Engineer: The target is a bacterial CXXX repeat peptide modification system protein: MNRKILATVTEEERDVVEELYERIYSLKSFIRLLSEKKLEPNEQNFLYKKILNDWYDTKKRYDYWWQNTVQKYNLSKNDIEKLYMDFGKMQIYPID

The starting design is an 82-residue minibinder: SKEEKYVSENADKLEEITEKLVAKLEKEDAAKNGGDKLIMSPRRTIAKVFLYALRDFKKSGDKEYLRVAALAFILLIPAMAQ

Folding the sequences together gives this model.
């Protein structure tokens, strides 16, 4: 309830990180679904490789977004993994 | 494949239809999970991957993304019958 608001980002900044977050989550969930599906081995290998590479690339962009954002708003880089976004309010807050 | 041809020839229409499907499924998933829009049903997950691959194909022309989109589309068809 009583969150400490560390920064409020712009709408464009929120839209970018929200899309990256949703893509990461969707790709991770899809990989889990693939482990339960019976595809032809060639198609299975292709999808795993392509989806994993996309997940890694998206994760790198997500991490870069956070690194730039903590620098822009003068937040602690040592606590970056404990920072979260309220997408609706465009607010960065810490989790204890 | 015939699915790749179909998806490529109908990319804009399929994107629009799938965006509406994702929006519908997002509301359904939130209603089932106490308002948590980040808990995703299998149908929504497949639809999101289809959209990402289709948009990347449209932007880049990369046929590997078209193949991903086509495979996701095949998986989505049975889910759409539900």
């Amino acid at each position: 309830m009583n969150r400490k608001i560390l920064a409020t980002v712009t709408e464009e900044e929120r839209d970018v990180v929200e899309e990256l977050y949703e893509r990461i989550y969707s790709l991770k969930s899809f990989i889990r679904l693939l482990s339960e599906k019976k595809l032809e081995p060639n198609e299975q290998n292709f999808l795993y490789k392509k989806i994993l590479n996309d997940w890694y690339d998206t994760k790198k962009r997500y991490d870069y977004w956070w690194q730039n954002t903590v620098q822009k708003y003068n937040l602690s880089k040592n606590d970056i993994e404990k920072l979260y976004m309220d997408f609706g309010k465009m607010q960065i807050y810490p989790i204890d | 494949s015939k699915e790749e041809k179909y998806v490529s020839e109908n990319a804009d229409k399929l994107e629009e239809i799938t965006e509406k499907l994702v929006a519908k499924l997002e509301k359904e998933d939130a209603a089932k999970n106490g308002g948590d829009k980040l808990i995703m049903s299998p149908r929504r997950t497949i639809a999101k991957v289809f959209l990402y691959a289709l948009r990347d194909f449209k932007k880049s022309g990369d046929k590997e993304y078209l193949r991903v989109a086509a495979l996701a589309f095949i998986l989505l068809i049975p889910a759409m019958a539900q």

Where do they meet?

Analyst: Binder helices 2 and 3 cover a hydrophobic patch formed by target Phe30, Leu33, Phe46 and Leu47, bordered by charged Glu22, Arg23 and Lys50. A binder loop reaches target Tyr21 and Tyr25. All structures and binding effects here are computed, and none is measured.

Engineer: Binder Glu64, in helix 3, touches target Phe46 and forms a salt bridge with target Lys50. What does p.Glu64Lys do?

Analyst: The mutant is predicted to bind far more weakly, with no reliable pose. Reversing the charge probably turns attraction to Lys50 into repulsion.

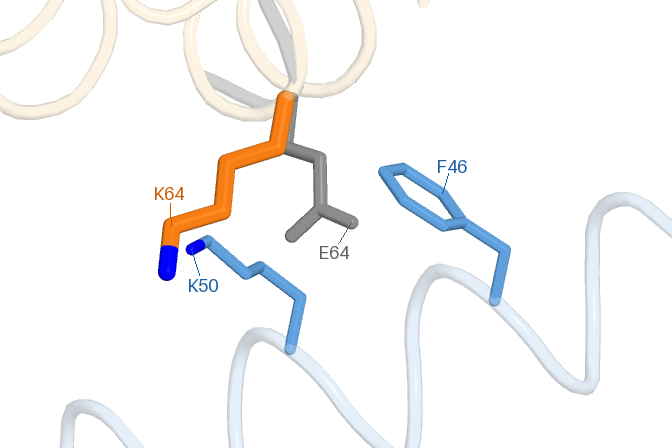
Binder p.Glu64Lys is overlaid on the earlier pose, with the old side chain gray, the new one orange, and target Phe46 and Lys50 blue. Here and below, any dashes link polar atoms that lie close in one sampled model; only those that persist from model to model count as bonds in the text.

Engineer: In binder helix 2, Tyr52 lies against target Arg23 and hydrogen-bonds to its backbone. What about p.Tyr52Glu?

Analyst: Predicted binding is much weaker, and the binder's placement is uncertain. Glutamate could pair with arginine in principle, but apparently cannot replace the ring's packing and the hydroxyl's hydrogen bond.

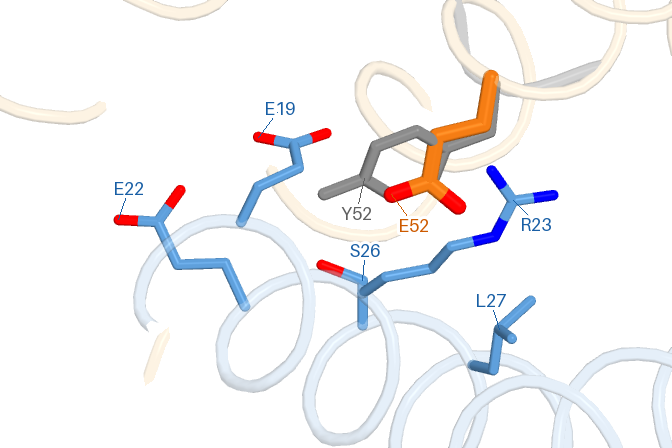
Binder p.Tyr52Glu is overlaid on the earlier pose near target Glu22 and Arg23.

Engineer: And p.Glu64Tyr, at the position touching target Phe46 and Lys50?

Analyst: It is predicted to bind far more weakly. No dependable pose emerges, but a ring presumably cannot make up for the missing salt bridge.

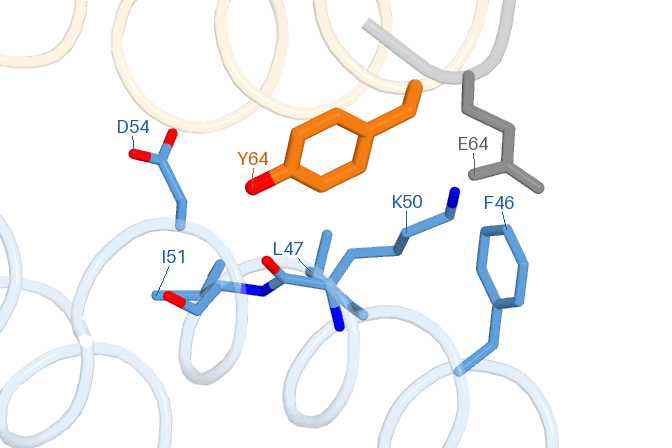
Binder p.Glu64Tyr appears with target Phe46, Leu47 and Lys50.

Engineer: How does p.Glu64Met fare beside those same two target residues?

Analyst: Predicted binding is again far weaker, without a trustworthy pose. Methionine is flexible and hydrophobic, but offers target Lys50 no opposite charge, which is the likely problem.

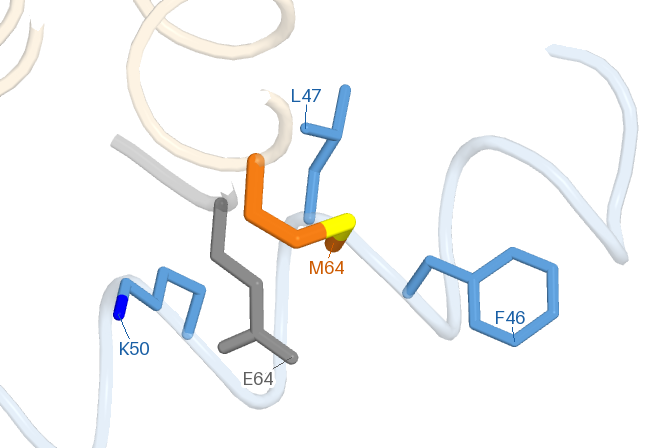
Binder p.Glu64Met is shown beside target Phe46 and Lys50.

Engineer: Binder Pro42, in helix 2, rests on target Leu33. What happens with p.Pro42Lys?

Analyst: This mutant is predicted to bind more tightly and replaces the start as the working design, the basis for comparison. Lysine keeps the Leu33 contact and adds a salt bridge to target Glu36, probably the source of the gain. Binder Ile46 also reaches Leu33, although binder Tyr52 loses its hydrogen bond and binder Tyr65 leaves target Lys50.

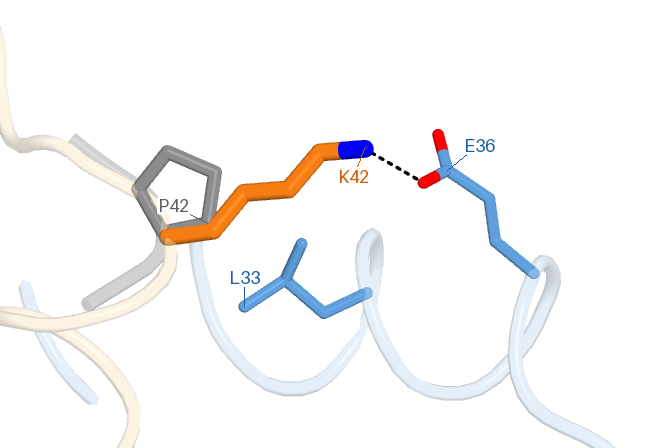
Binder p.Pro42Lys appears with target Leu33 and Glu36.

Engineer: Asp56, in binder helix 2, pairs with target Arg23 but sits near the like charge of target Asp54. What about p.Asp56Thr?

Analyst: Predicted binding is much weaker, and the pose is unresolved. The salt bridge seems to matter more than any repulsion relieved.

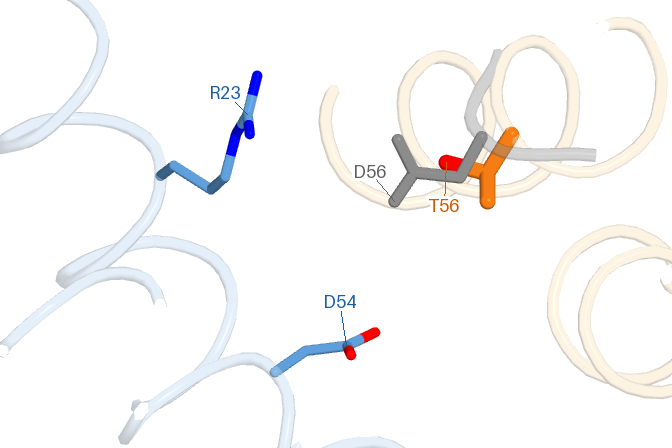
Binder p.Asp56Thr is drawn with target Arg23 and Asp54.

Engineer: Ile46, on that binder helix, contacts target Phe30 and Leu33. Does p.Ile46Leu matter?

Analyst: The mutant is predicted to bind more weakly. Leucine keeps both contacts, but others shift, and binder Lys42 loses its salt bridge. The different branching may alter how the helix sits.

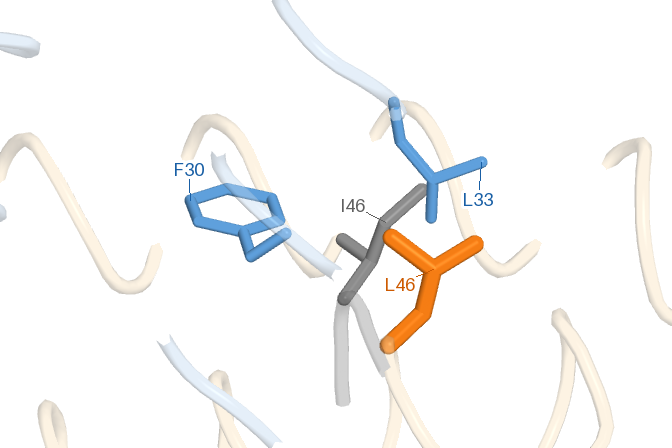
Binder p.Ile46Leu appears beside target Phe30 and Leu33.

Engineer: Binder Glu64 still pairs with target Lys50. What does p.Glu64Thr give?

Analyst: Far weaker predicted binding, with no convincing placement. A neutral hydroxyl is probably a poor substitute for the carboxylate.

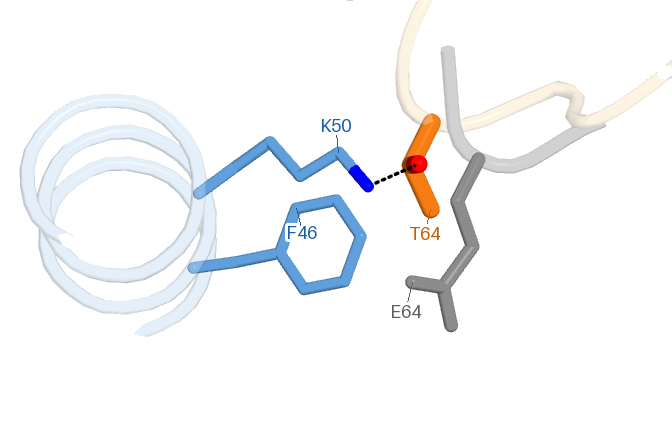
Binder p.Glu64Thr is shown with target Phe46 and Lys50.

Engineer: In the binder loop, Leu38 lies against target Tyr21 and Tyr25. How about p.Leu38Val?

Analyst: It is predicted to bind much more weakly. Valine retains only Tyr21, and among other rearrangements the binder's Lys42 salt bridge disappears. Leucine's extra reach may help anchor the loop.

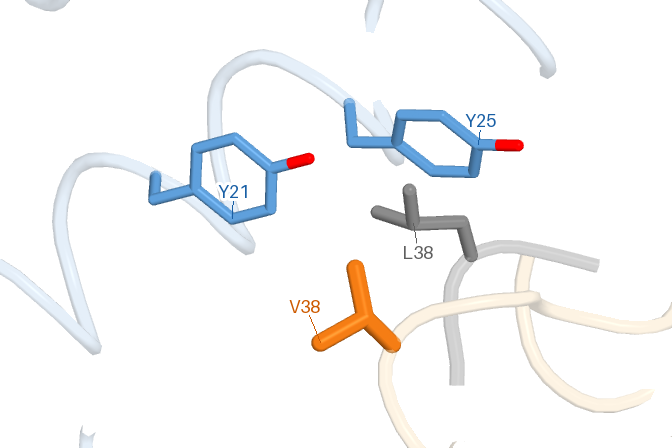
Binder p.Leu38Val is drawn with target Tyr21 and Tyr25.

Engineer: Val49, in binder helix 2, meets target Phe30. What follows from p.Val49Asp?

Analyst: Predicted binding is far weaker, and no pose is credible. Burying a charge against phenylalanine likely strips away water without supplying a polar partner.

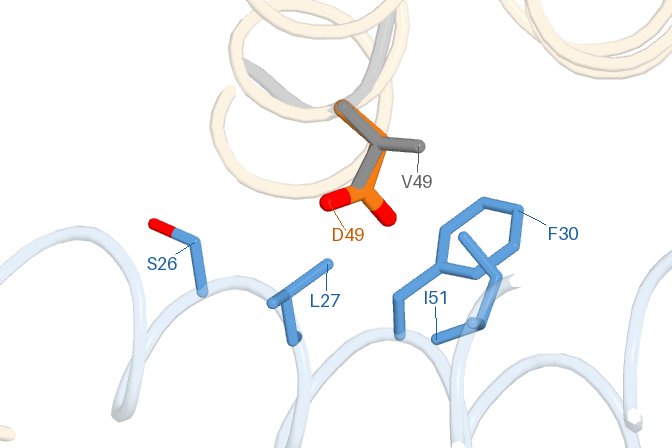
Binder p.Val49Asp is overlaid on the earlier pose near target Leu27 and Phe30.

Engineer: Arg67, in binder helix 3, leans on target Phe46. What about p.Arg67Ile?

Analyst: The mutant is predicted to bind far more weakly. Isoleucine still touches Phe46, but binder Val68 loses that contact, binder Leu71 leaves target Glu43, and the binder's Lys42 bridge breaks. Contacts gained elsewhere apparently do not compensate.

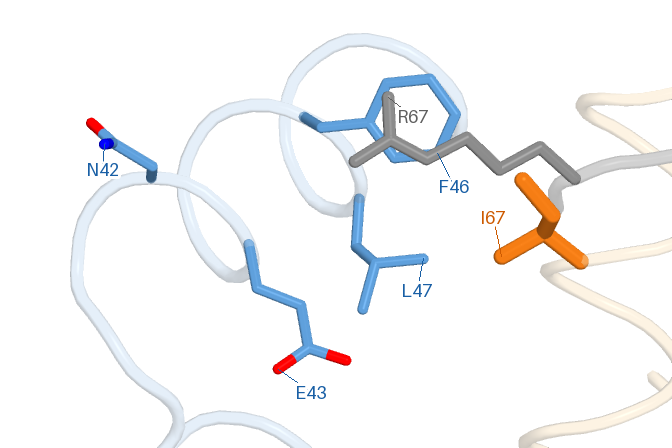
Binder p.Arg67Ile appears with target Glu43, Phe46 and Leu47.

Engineer: And p.Arg67Tyr, putting a ring where arginine meets target Phe46?

Analyst: Much weaker binding is predicted here too. Without a reliable pose the cause is unclear, though a rigid ring may fit less well than arginine's flexible chain.

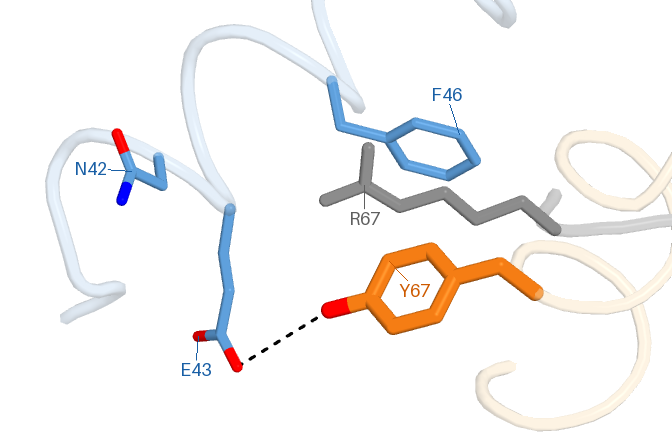
Binder p.Arg67Tyr is shown near target Glu43 and Phe46.

Engineer: What if p.Arg67Glu reverses the charge at that contact with target Phe46?

Analyst: Predicted binding is far weaker. Glutamate touches Phe46, but binder Val68 and Leu71 no longer do. Arginine may support this neighboring packing, and its charge may suit nearby target Glu43, although no salt bridge between them appears.

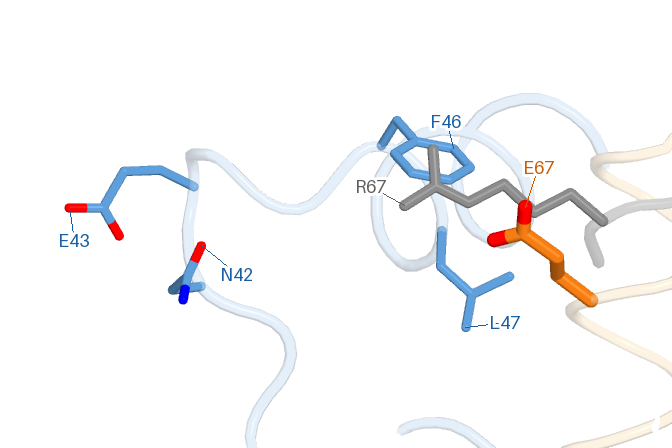
Binder p.Arg67Glu is drawn beside target Glu43, Phe46 and Leu47.

Engineer: Lys48, in binder helix 2, forms a salt bridge with target Glu22. How does p.Lys48Ser fare?

Analyst: It is predicted to bind more weakly. Serine only grazes target Ser26, and the missing charge pair likely explains the decline, even though binder Tyr65 regains contact with target Lys50.

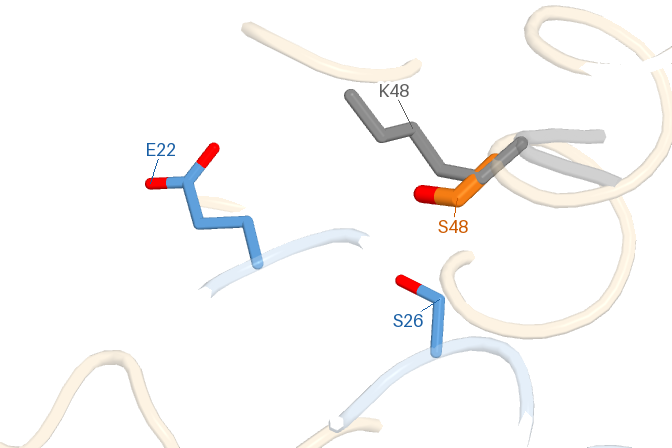
Binder p.Lys48Ser appears with target Glu22 and Ser26.

Engineer: In the working design, loop residue Met40 just brushes target Ser26. What does p.Met40Gln do?

Analyst: Predicted binding is about the same, so methionine stays. Glutamine lies against target Tyr25 and hydrogen-bonds to Ser26, perhaps only trading away similar bonds to water.

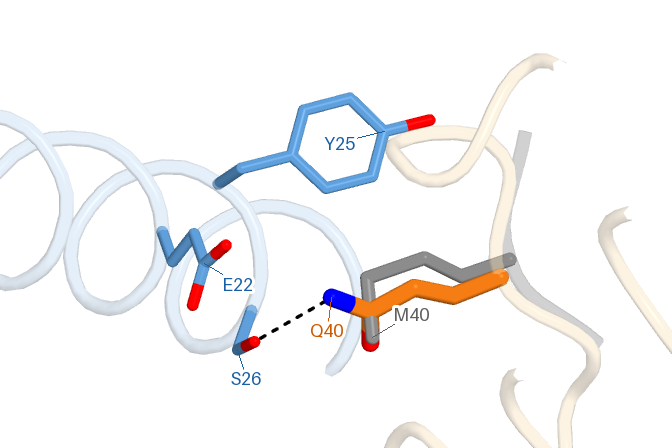
Binder p.Met40Gln is shown with target Tyr25 and Ser26.

Engineer: Binder Tyr52 still rests against target Arg23. What about p.Tyr52Pro?

Analyst: The mutant is predicted to bind much more weakly and cannot be placed reliably. Proline removes the aromatic ring and probably distorts helix 2 as well.

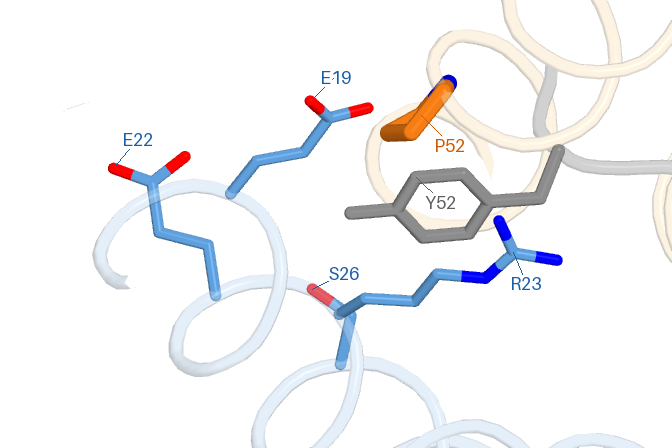
Binder p.Tyr52Pro is drawn near target Glu22, Arg23 and Ser26.

Engineer: Ala72, in binder helix 3, makes no consistent target contact. What happens with p.Ala72Val?

Analyst: Predicted binding is stronger, and the replacement joins the working design. Valine reaches target Phe30 and Leu47, and binder Tyr52 recovers its hydrogen bond to the backbone of target Arg23. The two added methyl groups likely fill a gap over the hydrophobic patch.

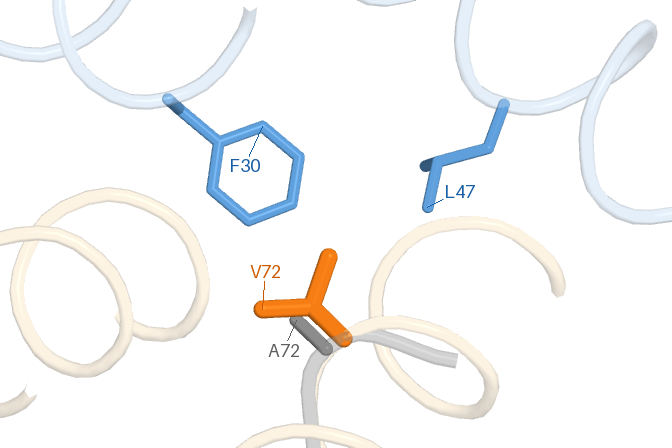
Binder p.Ala72Val appears beside target Phe30 and Leu47.

Engineer: Binder Glu64 now both lies against target Lys50 and pairs with its charge. What about p.Glu64Asp?

Analyst: Predicted binding is essentially unchanged, so glutamate stays. Aspartate keeps both interactions and also touches target Phe46. Alongside the other replacements here, this suggests that negative charge matters more than length.

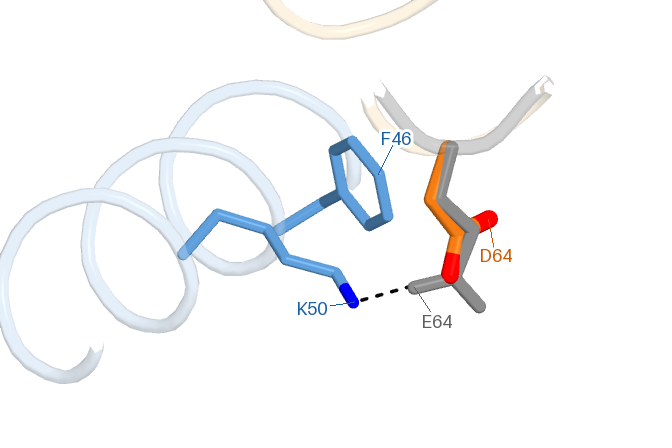
Binder p.Glu64Asp is shown with target Phe46 and Lys50.

Engineer: Which design is best overall?

Analyst: The p.Pro42Lys/p.Ala72Val design, which has a confidently modelled interface and is predicted to bind more tightly than the start: SKEEKYVSENADKLEEITEKLVAKLEKEDAAKNGGDKLIMSKRRTIAKVFLYALRDFKKSGDKEYLRVAALVFILLIPAMAQ

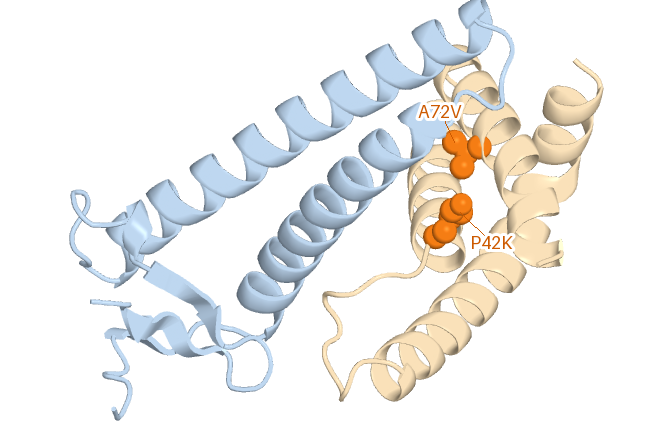
The final complex shows the target in pale blue and the binder in pale orange, with p.Pro42Lys/p.Ala72Val as orange spheres.

Engineer: What does this target want from a binder?

Analyst: The predictions favor a closely fitted hydrophobic center. Binder Ile46, Val49 and Val72 gather around target Phe30, while binder Leu38 reaches the target's Tyr21 and Tyr25. Binder Thr45, Val68, Leu71 and Leu75 also cover the patch, though no mutant tests them.

Around that center they favor complementary charges: lysines at binder positions 42 and 48 for target Glu36 and Glu22, aspartate at binder 56 for target Arg23, and either acidic residue at binder 64 for target Lys50. They also favor keeping binder Tyr52 and Arg67, while binder position 40 accepts methionine or glutamine.

They disfavor removing those salt bridges, putting a charge against target Phe30, or placing proline at binder position 52. Even conservative replacements, such as valine at binder 38 or leucine at binder 46, weaken predicted binding, so side-chain shape appears to count alongside hydrophobicity.